# Side-chain swaps in a minibinder against a DUF177 protein

The target is a DUF177 domain-containing protein from Bacteroidota.

Target sequence: MSAPPGCRLSPHKRVKYRLFVSKIPPGESTWAWQVGPELLQAVGATYDIQDLAVQVSIRARREARYLRLHFHLSGWVIVPCDRGLEPIQLPIETHHEQVYSWDDHYLPPEEVEEFFTLGPREDLIDLTQSFYDYIGLAIPFKRVRPTCPDDQCPAHIKAFFPSSE

Starting binder, an 80-residue minibinder: GAYEVTFDKDNMILIIERGNRRFILRFGRYRKYRNSPYYQLLMRLIERLQEAAEEGDNEKAEELHFLVRKAFRELKAEAQ

Backbone model:
Amino acid sequence: MSAPPGCRLSPHKRVKYRLFVSKIPPGESTWAWQVGPELLQAVGATYDIQDLAVQVSIRARREARYLRLHFHLSGWVIVPCDRGLEPIQLPIETHHEQVYSWDDHYLPPEEVEEFFTLGPREDLIDLTQSFYDYIGLAIPFKRVRPTCPDDQCPAHIKAFFPSSE
Amino acid sequence: GAYEVTFDKDNMILIIERGNRRFILRFGRYRKYRNSPYYQLLMRLIERLQEAAEEGDNEKAEELHFLVRKAFRELKAEAQ
């Protein structure tokens, strides 16, 4: 089932991590995904994640003026070590919140760092990039094996300025 | 769209906007950690992010925005 060369395939296989606002009931609901390495094919991956297995659950709370999503990500990633190129497996467990609102003047609670304004016709929330970003945020600044000397691994500085050419 | 970056140094509030997305970072409560390497790194990253946004370099601004988020996450973990 492959498309001919030059044919733009629908990316709906890459958008399997999604919510439709119209399908979220008022009040609380829970949504969950098992996220594997197919996530890396769906994004323009800029971090060297070789493999992953992450359970993502979202508690959604729908109110009249806003939708609040609480993310819980738990699992592991495999990343290369800068020095030895041998992969290491890192456990991850992290939480994030997002607020979506149709009201441009709505100010989210202080603890919420990320929010989005939804247009009147927007129904699709594509979670793919959020999952990738949140997984990437859970990876420690150091991605080297424990035997890497601290003073010879400026990687934590280079990781903050990844625009090397 | 273009990145819009506002940093209120008096209240330690960073606002990053692009398109319909707004990221708000409030870290005044972490002033007692100002000697932390992550706090100092966060301050340097914010400066570079402001520069990238002023230059219109969206790719660099996106990378720096991610690093700001990583640095703040580490600072929050240290504070707990």

All structures and changes in binding described here are computed, not measured.

## Round 1: E63N+F66D+K76R

E63N+F66D+K76R produces much looser predicted binding than the parent, here the starting design. In the binder's second helix, Phe66 rests against target Tyr47, Gly136 and Leu137, Lys76 forms a salt bridge with target Glu113, and Glu63 has no steady partner. The variant cannot be placed reliably on the target. Putting a charged aspartate on a largely nonpolar patch is the likeliest cause, though no swap is tested alone.

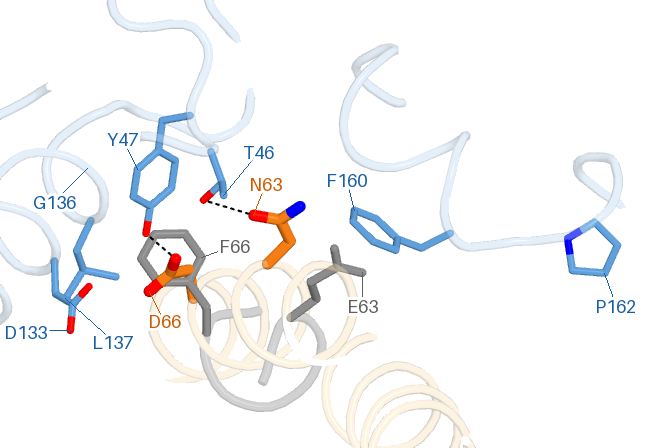
F66D and E63N near target Tyr47, Asp133, Gly136 and Leu137, with old side chains gray, new ones orange and target residues blue. Each close-up shows one of several predicted models, with close polar atoms joined by dashes; the discussion ignores those that don't recur across predictions.

## Round 2: R22K+L25A+R26K

The R22K+L25A+R26K variant's predicted affinity decreases. All three positions lie on the binder's third strand, which pairs with a target strand. Arg22 lies against target Phe115 and hydrogen-bonds to it backbone to backbone, whereas lysine only grazes it. Lys26 still touches target Glu110 but lacks arginine's bond to its backbone. Ala25, like the leucine it replaces, just brushes target Glu113. Weaker strand pairing may outweigh a new hydrogen bond from binder Arg73 to target His96.

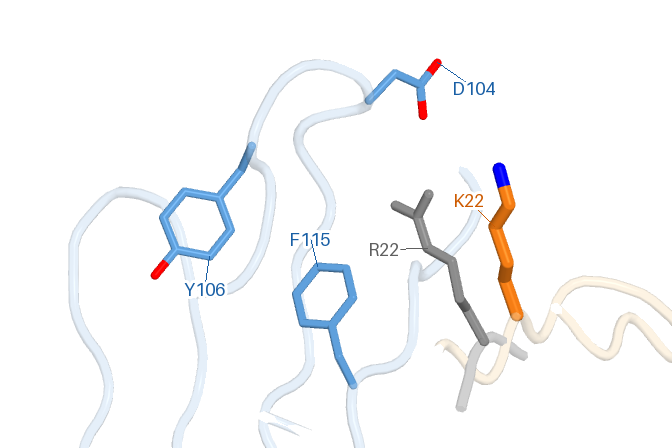
R22K beside target Asp104, Tyr106 and Phe115.

## Round 3: L45M+R69K+E74D

After L45M+R69K+E74D, the modelled interface is plausibly far less stable. In the parent's second helix, Arg69 forms a salt bridge with target Glu114 and leans on Leu137, while Glu74 touches target Phe141. Leu45, in the first helix, only skims target Phe160. The variant has no dependable binding pose. The swaps at 69 and 74 keep their charges but shorten the side chains, so reach may matter.

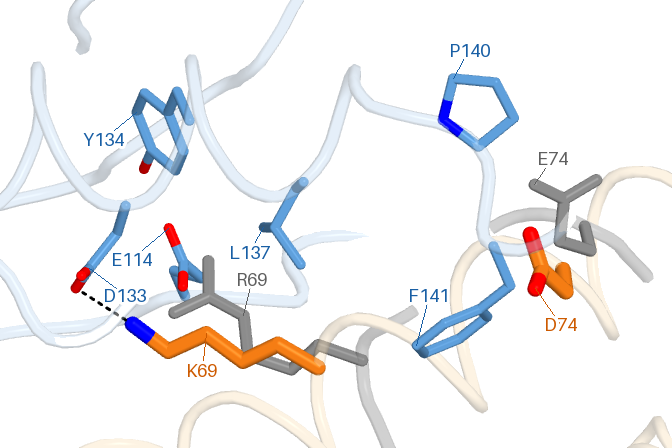
R69K and E74D near target Glu114, Leu137 and Phe141.

## Round 4: R22I

If the binder takes on R22I, its engagement with the target is predicted to be enhanced. Isoleucine keeps both the backbone hydrogen bond and the side-chain contact with target Phe115. Being beta-branched and nonpolar, it may steady the strand and suit the aromatic neighbor better than arginine does. Elsewhere, binder Leu41 trades target Phe160 for Ile157, and binder Arg48 reaches target Pro162. This variant becomes the parent.

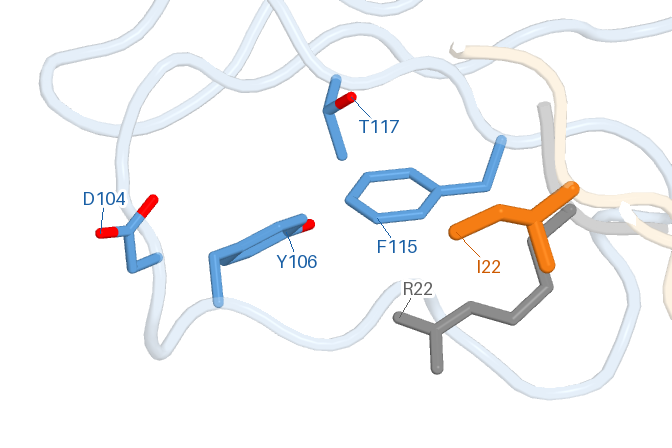
R22I among target Asp104, Tyr106, Phe115 and Thr117.

## Round 5: I22R+F23Y+L41A

Where I22R+F23Y+L41A is made, predicted affinity drops steeply. Restoring Arg22 keeps the bond to target Phe115 but undoes the previous gain. Next along the strand, Phe23 touches target Glu113 and Glu114, while tyrosine keeps only Glu113. In the first helix, Leu41 meets target Phe141, Ile157 and Phe161, and the small alanine retains only Phe161. Lost nonpolar packing probably adds to the cost, despite new bonds from binder Arg26 and Arg44 to the target backbone.

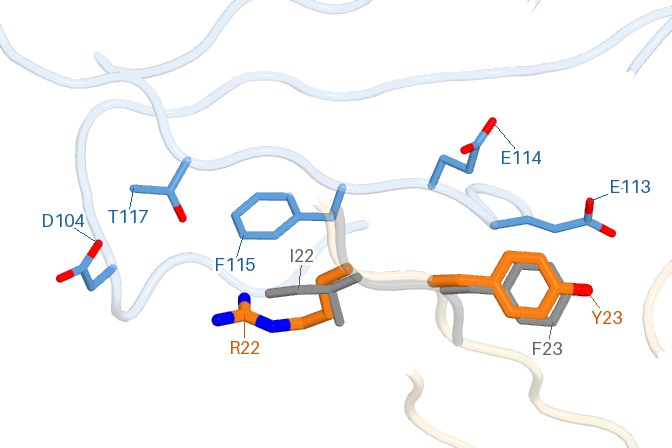
I22R and F23Y alongside target Glu113, Glu114, Phe115 and Thr117.

## Round 6: N20D+I22L+R69I

Computed binding after N20D+I22L+R69I moves sharply downward from the parent. Binder Asn20, in the loop before the third strand, hydrogen-bonds to the backbone of target Thr117, and an aspartate side chain cannot donate such a bond. Leu22 lacks isoleucine's beta branch beside target Phe115, and Ile69 cannot form arginine's salt bridge with target Glu114. No trustworthy pose emerges, so the blame cannot be divided.

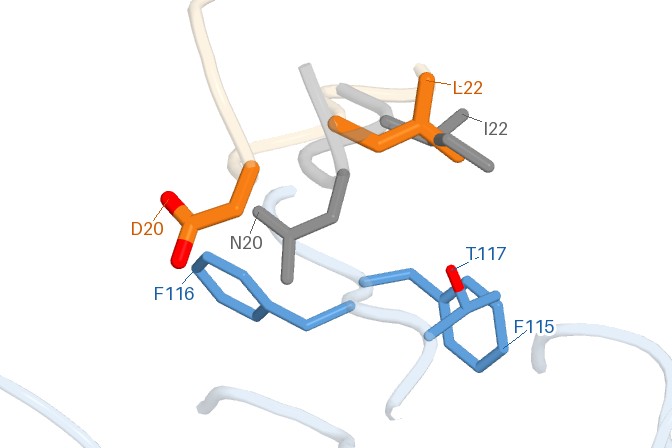
I22L and N20D near target Phe115, Phe116 and Thr117.

## Round 7: F23L+R48M+A77K

F23L+R48M+A77K produces tighter predicted binding than the parent. On the strand, Leu23 keeps phenylalanine's contact with target Glu114 but releases Glu113. In the first helix, Arg48 lies against target Phe161 and Pro162, whereas methionine only brushes Phe160. Position 77, in the second helix, has no steady partner before or after, and binder Leu41 loses target Ile157. These thinner contacts do not explain the gain. All three swaps pass together into the new parent.

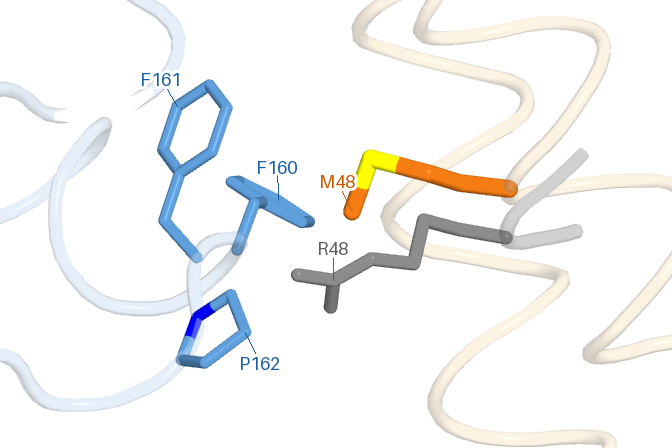
R48M near target Phe160, Phe161 and Pro162.

## Round 8: L25Y

The L25Y variant's predicted affinity decreases greatly. In this parent, Leu25 on the third strand sits against target Glu113, which tyrosine hardly reaches. Binder Arg73 also loses target Leu137, and binder Glu74 loses a hydrogen bond to the backbone of target Phe141. Since this swap stands alone, the cost belongs to tyrosine, whose bulky ring may disturb how the binder's strand and helix sit together.

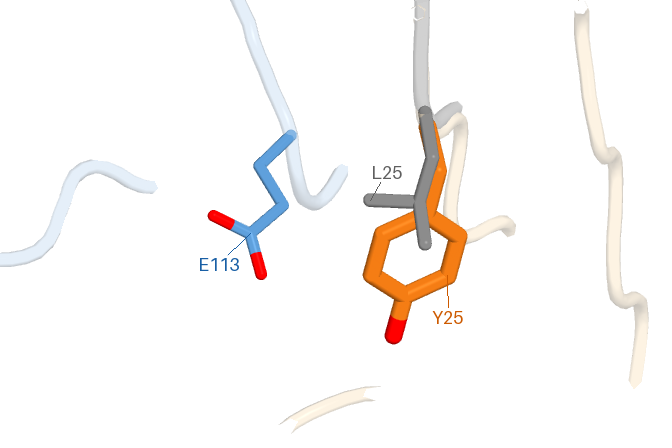
L25Y beside target Glu113.

## Round 9: E62A

With E62A, the modelled interface is plausibly as stable as before. Glu62, in the binder's second helix, lies near the like-charged target Asp133. Alanine removes that pairing and makes no steady contact, while binder Arg21 gains a salt bridge with target Glu114. Any repulsion seems to have been mild, perhaps screened by water. The parent is retained.

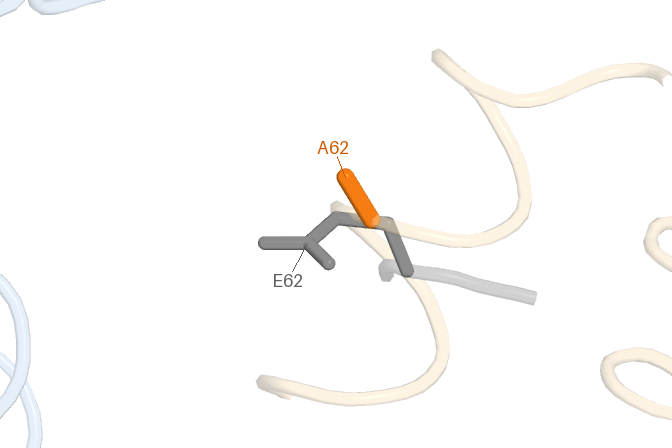
E62A, with no target residue close enough to be drawn.

## Round 10: G1Q+M12L+L25Y

If the binder takes on G1Q+M12L+L25Y, its predicted engagement is severely impaired. Position 1, at the chain's start, and position 12, on the second strand, have no steady target contact before or after. Tyr25 gives up leucine's contact with target Glu113. New polar links, including a salt bridge from binder Arg69 to target Asp133, bring no rescue. Round 8 suggests that tyrosine is enough to account for the loss.

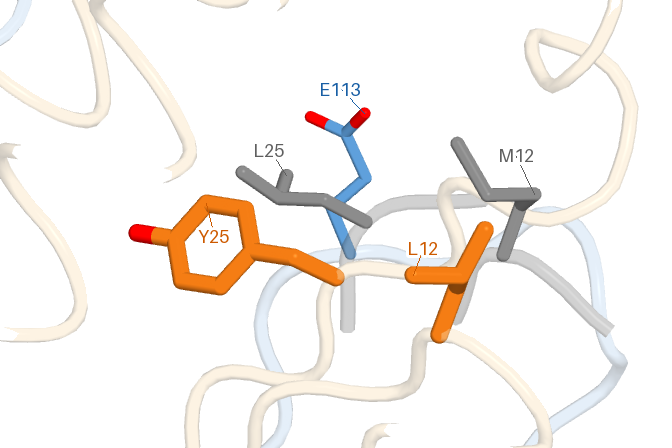
L25Y and M12L, with target Glu113.

## Round 11: L41M

Where L41M is made, predicted affinity is essentially preserved. Methionine in the binder's first helix keeps leucine's contact with target Phe141 and adds Phe160, while binder Glu74 loses its bond to the Phe141 backbone. This aromatic patch appears to accept either sizeable nonpolar side chain. The swap is not carried forward.

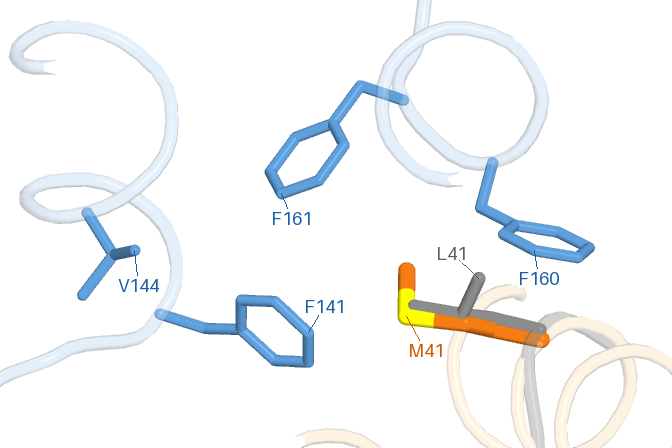
L41M among target Phe141, Val144, Phe160 and Phe161.

## Round 12: L23I+R44K+K70F

Computed binding after L23I+R44K+K70F moves far downward. Ile23 touches target Glu114 as leucine does, and position 44 in the first helix has no steady partner either way. In the second helix, Lys70 hydrogen-bonds to the backbones of target Gly136 and Ile139 while lying along Leu137 and Phe141. Phenylalanine extends the packing to Ile139 and Val144 but cannot donate those bonds. Their loss is the likeliest cause, even though binder Arg73 picks up a bond to the Ile139 backbone.

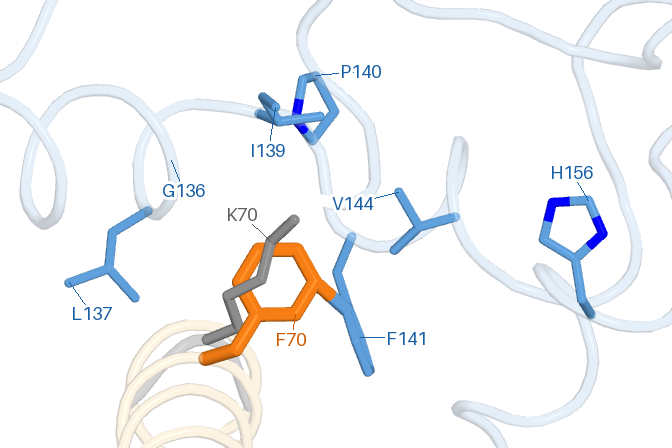
K70F near target Gly136, Leu137, Ile139, Phe141 and Val144.

## Round 13: R73T

R73T produces predicted binding roughly equivalent to the parent's. Arg73, in the binder's second helix, rests on target Leu137, and the shorter threonine only skims it. That contact therefore seems dispensable, and its disappearance is unlikely to explain the loss in round 8. The parent stays.

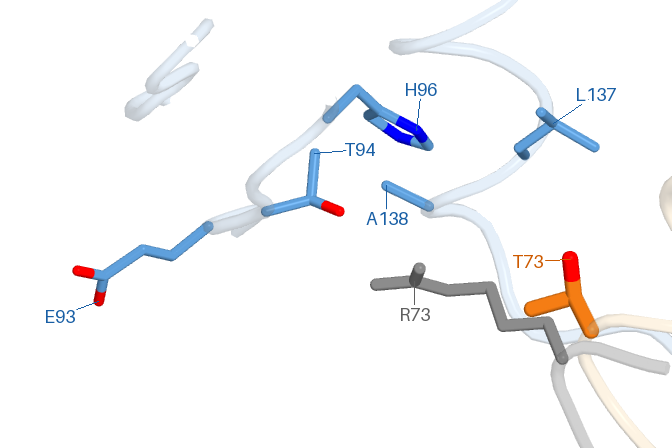
R73T near target Thr94, His96, Leu137 and Ala138.

## Round 14: L45Y

The L45Y variant's predicted affinity is about maintained. Neither leucine nor tyrosine at this first-helix position holds a steady target contact, so the larger ring apparently has room but little to gain. Binder Glu74 again loses its bond to the backbone of target Phe141 without evident cost. The swap is set aside.

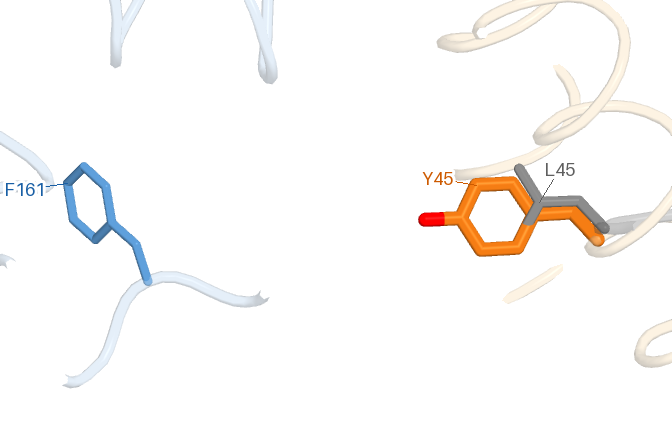
L45Y near target Phe161.

## Round 15: R26H+F66Y+L67I

After R26H+F66Y+L67I, the modelled interface is plausibly less stable. On the strand, His26 touches target Glu110 but lacks arginine's bond to its backbone, as lysine did in round 2. In the second helix, Tyr66 keeps target Tyr47, Asp133 and Leu137 and gains a hydrogen bond to Asp133, but loses Gly136. Ile67 keeps target Phe160 and trades Phe141 for Ile157. The new bond evidently does not offset the other changes, whose individual costs are unknown.

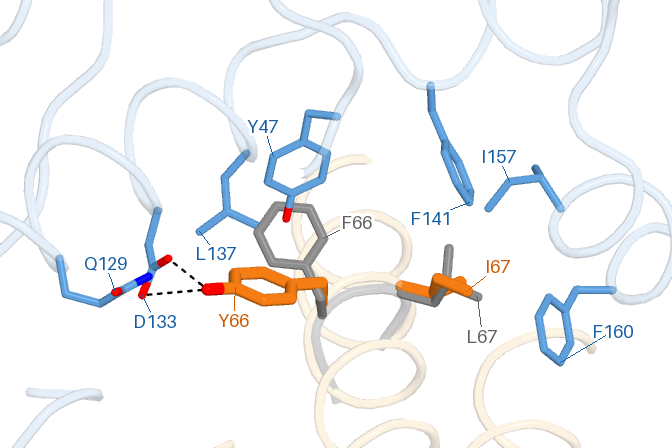
F66Y and L67I among target Tyr47, Asp133, Leu137, Phe141, Ile157 and Phe160.

## Round 16: N20F+I22F+F72R

If the binder takes on N20F+I22F+F72R, its predicted engagement is greatly impaired, and its pose shifts. Phe20 loses asparagine's bonds to target Thr117 and just grazes Glu122. Phe22 pairs with target Thr117 in place of Phe115, and binder Ile24 loses its backbone bond to target Glu113. In the second helix, Arg72 replaces a faint Glu113 contact with a bond to that target residue's backbone and a salt bridge to Glu114. The strand appears to slip out of register, which the new polar contacts do not make good.

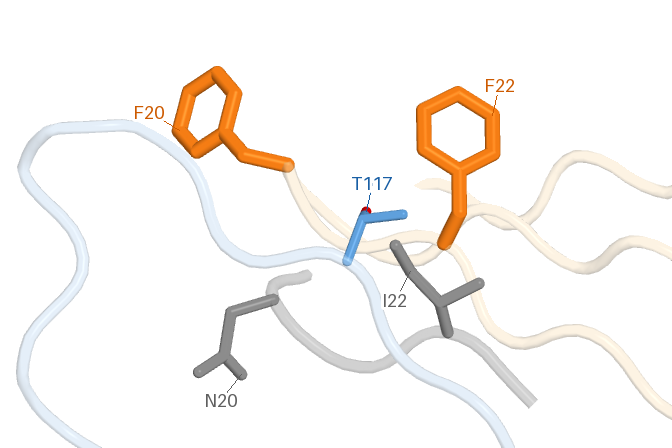
I22F and N20F near target Thr117, with the old binder laid onto the new pose.

## The resulting design

The best design is the parent from round 7, carrying R22I+F23L+R48M+A77K. It is predicted to bind far better than the starting design, with a confidently modelled interface.

Final sequence: GAYEVTFDKDNMILIIERGNRILILRFGRYRKYRNSPYYQLLMRLIEMLQEAAEEGDNEKAEELHFLVRKAFRELKKEAQ

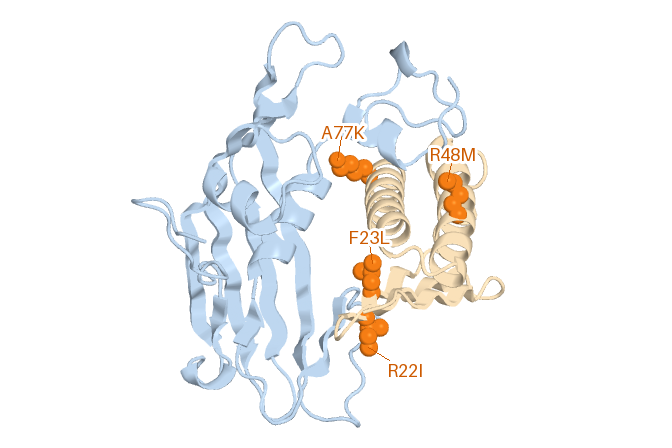
The whole final complex, with the target pale blue, the binder pale orange and side chains that differ from the start as orange spheres.

## What this target wants from a binder

The predictions favor a strand held in register, with binder positions 20, 22 and 24 bonded to the backbones of target Thr117, Phe115 and Glu113. Isoleucine at 22 is the only gain traced to a single swap. Asparagine at 20 and arginine at 26 supply further hydrogen bonds to the target backbone, and the favored design has leucine at 23 and 25.

On the helices, the predictions favor nonpolar side chains facing the target's nonpolar surface: Phe66 against Tyr47 and Leu137, and Tyr38, Leu67 and leucine or methionine at 41 around Phe141 and Phe160. Long basic side chains complete the fit, with Lys70 bonding to the Gly136 and Ile139 backbones, Arg69 pairing with Glu114 and Lys76 with Glu113. Most of these preferences are inferred from contacts and combined swaps. Binder positions 45, 62 and 73 each tolerate the single swap tested there.

The clearest thing to avoid is tyrosine at 25. Less certainly, the predictions disfavor a charge at 66, a small residue at 41, removal of the hydrogen-bond donors at 20 and 70, and replacement of the arginines at 26 and 69, even by lysine.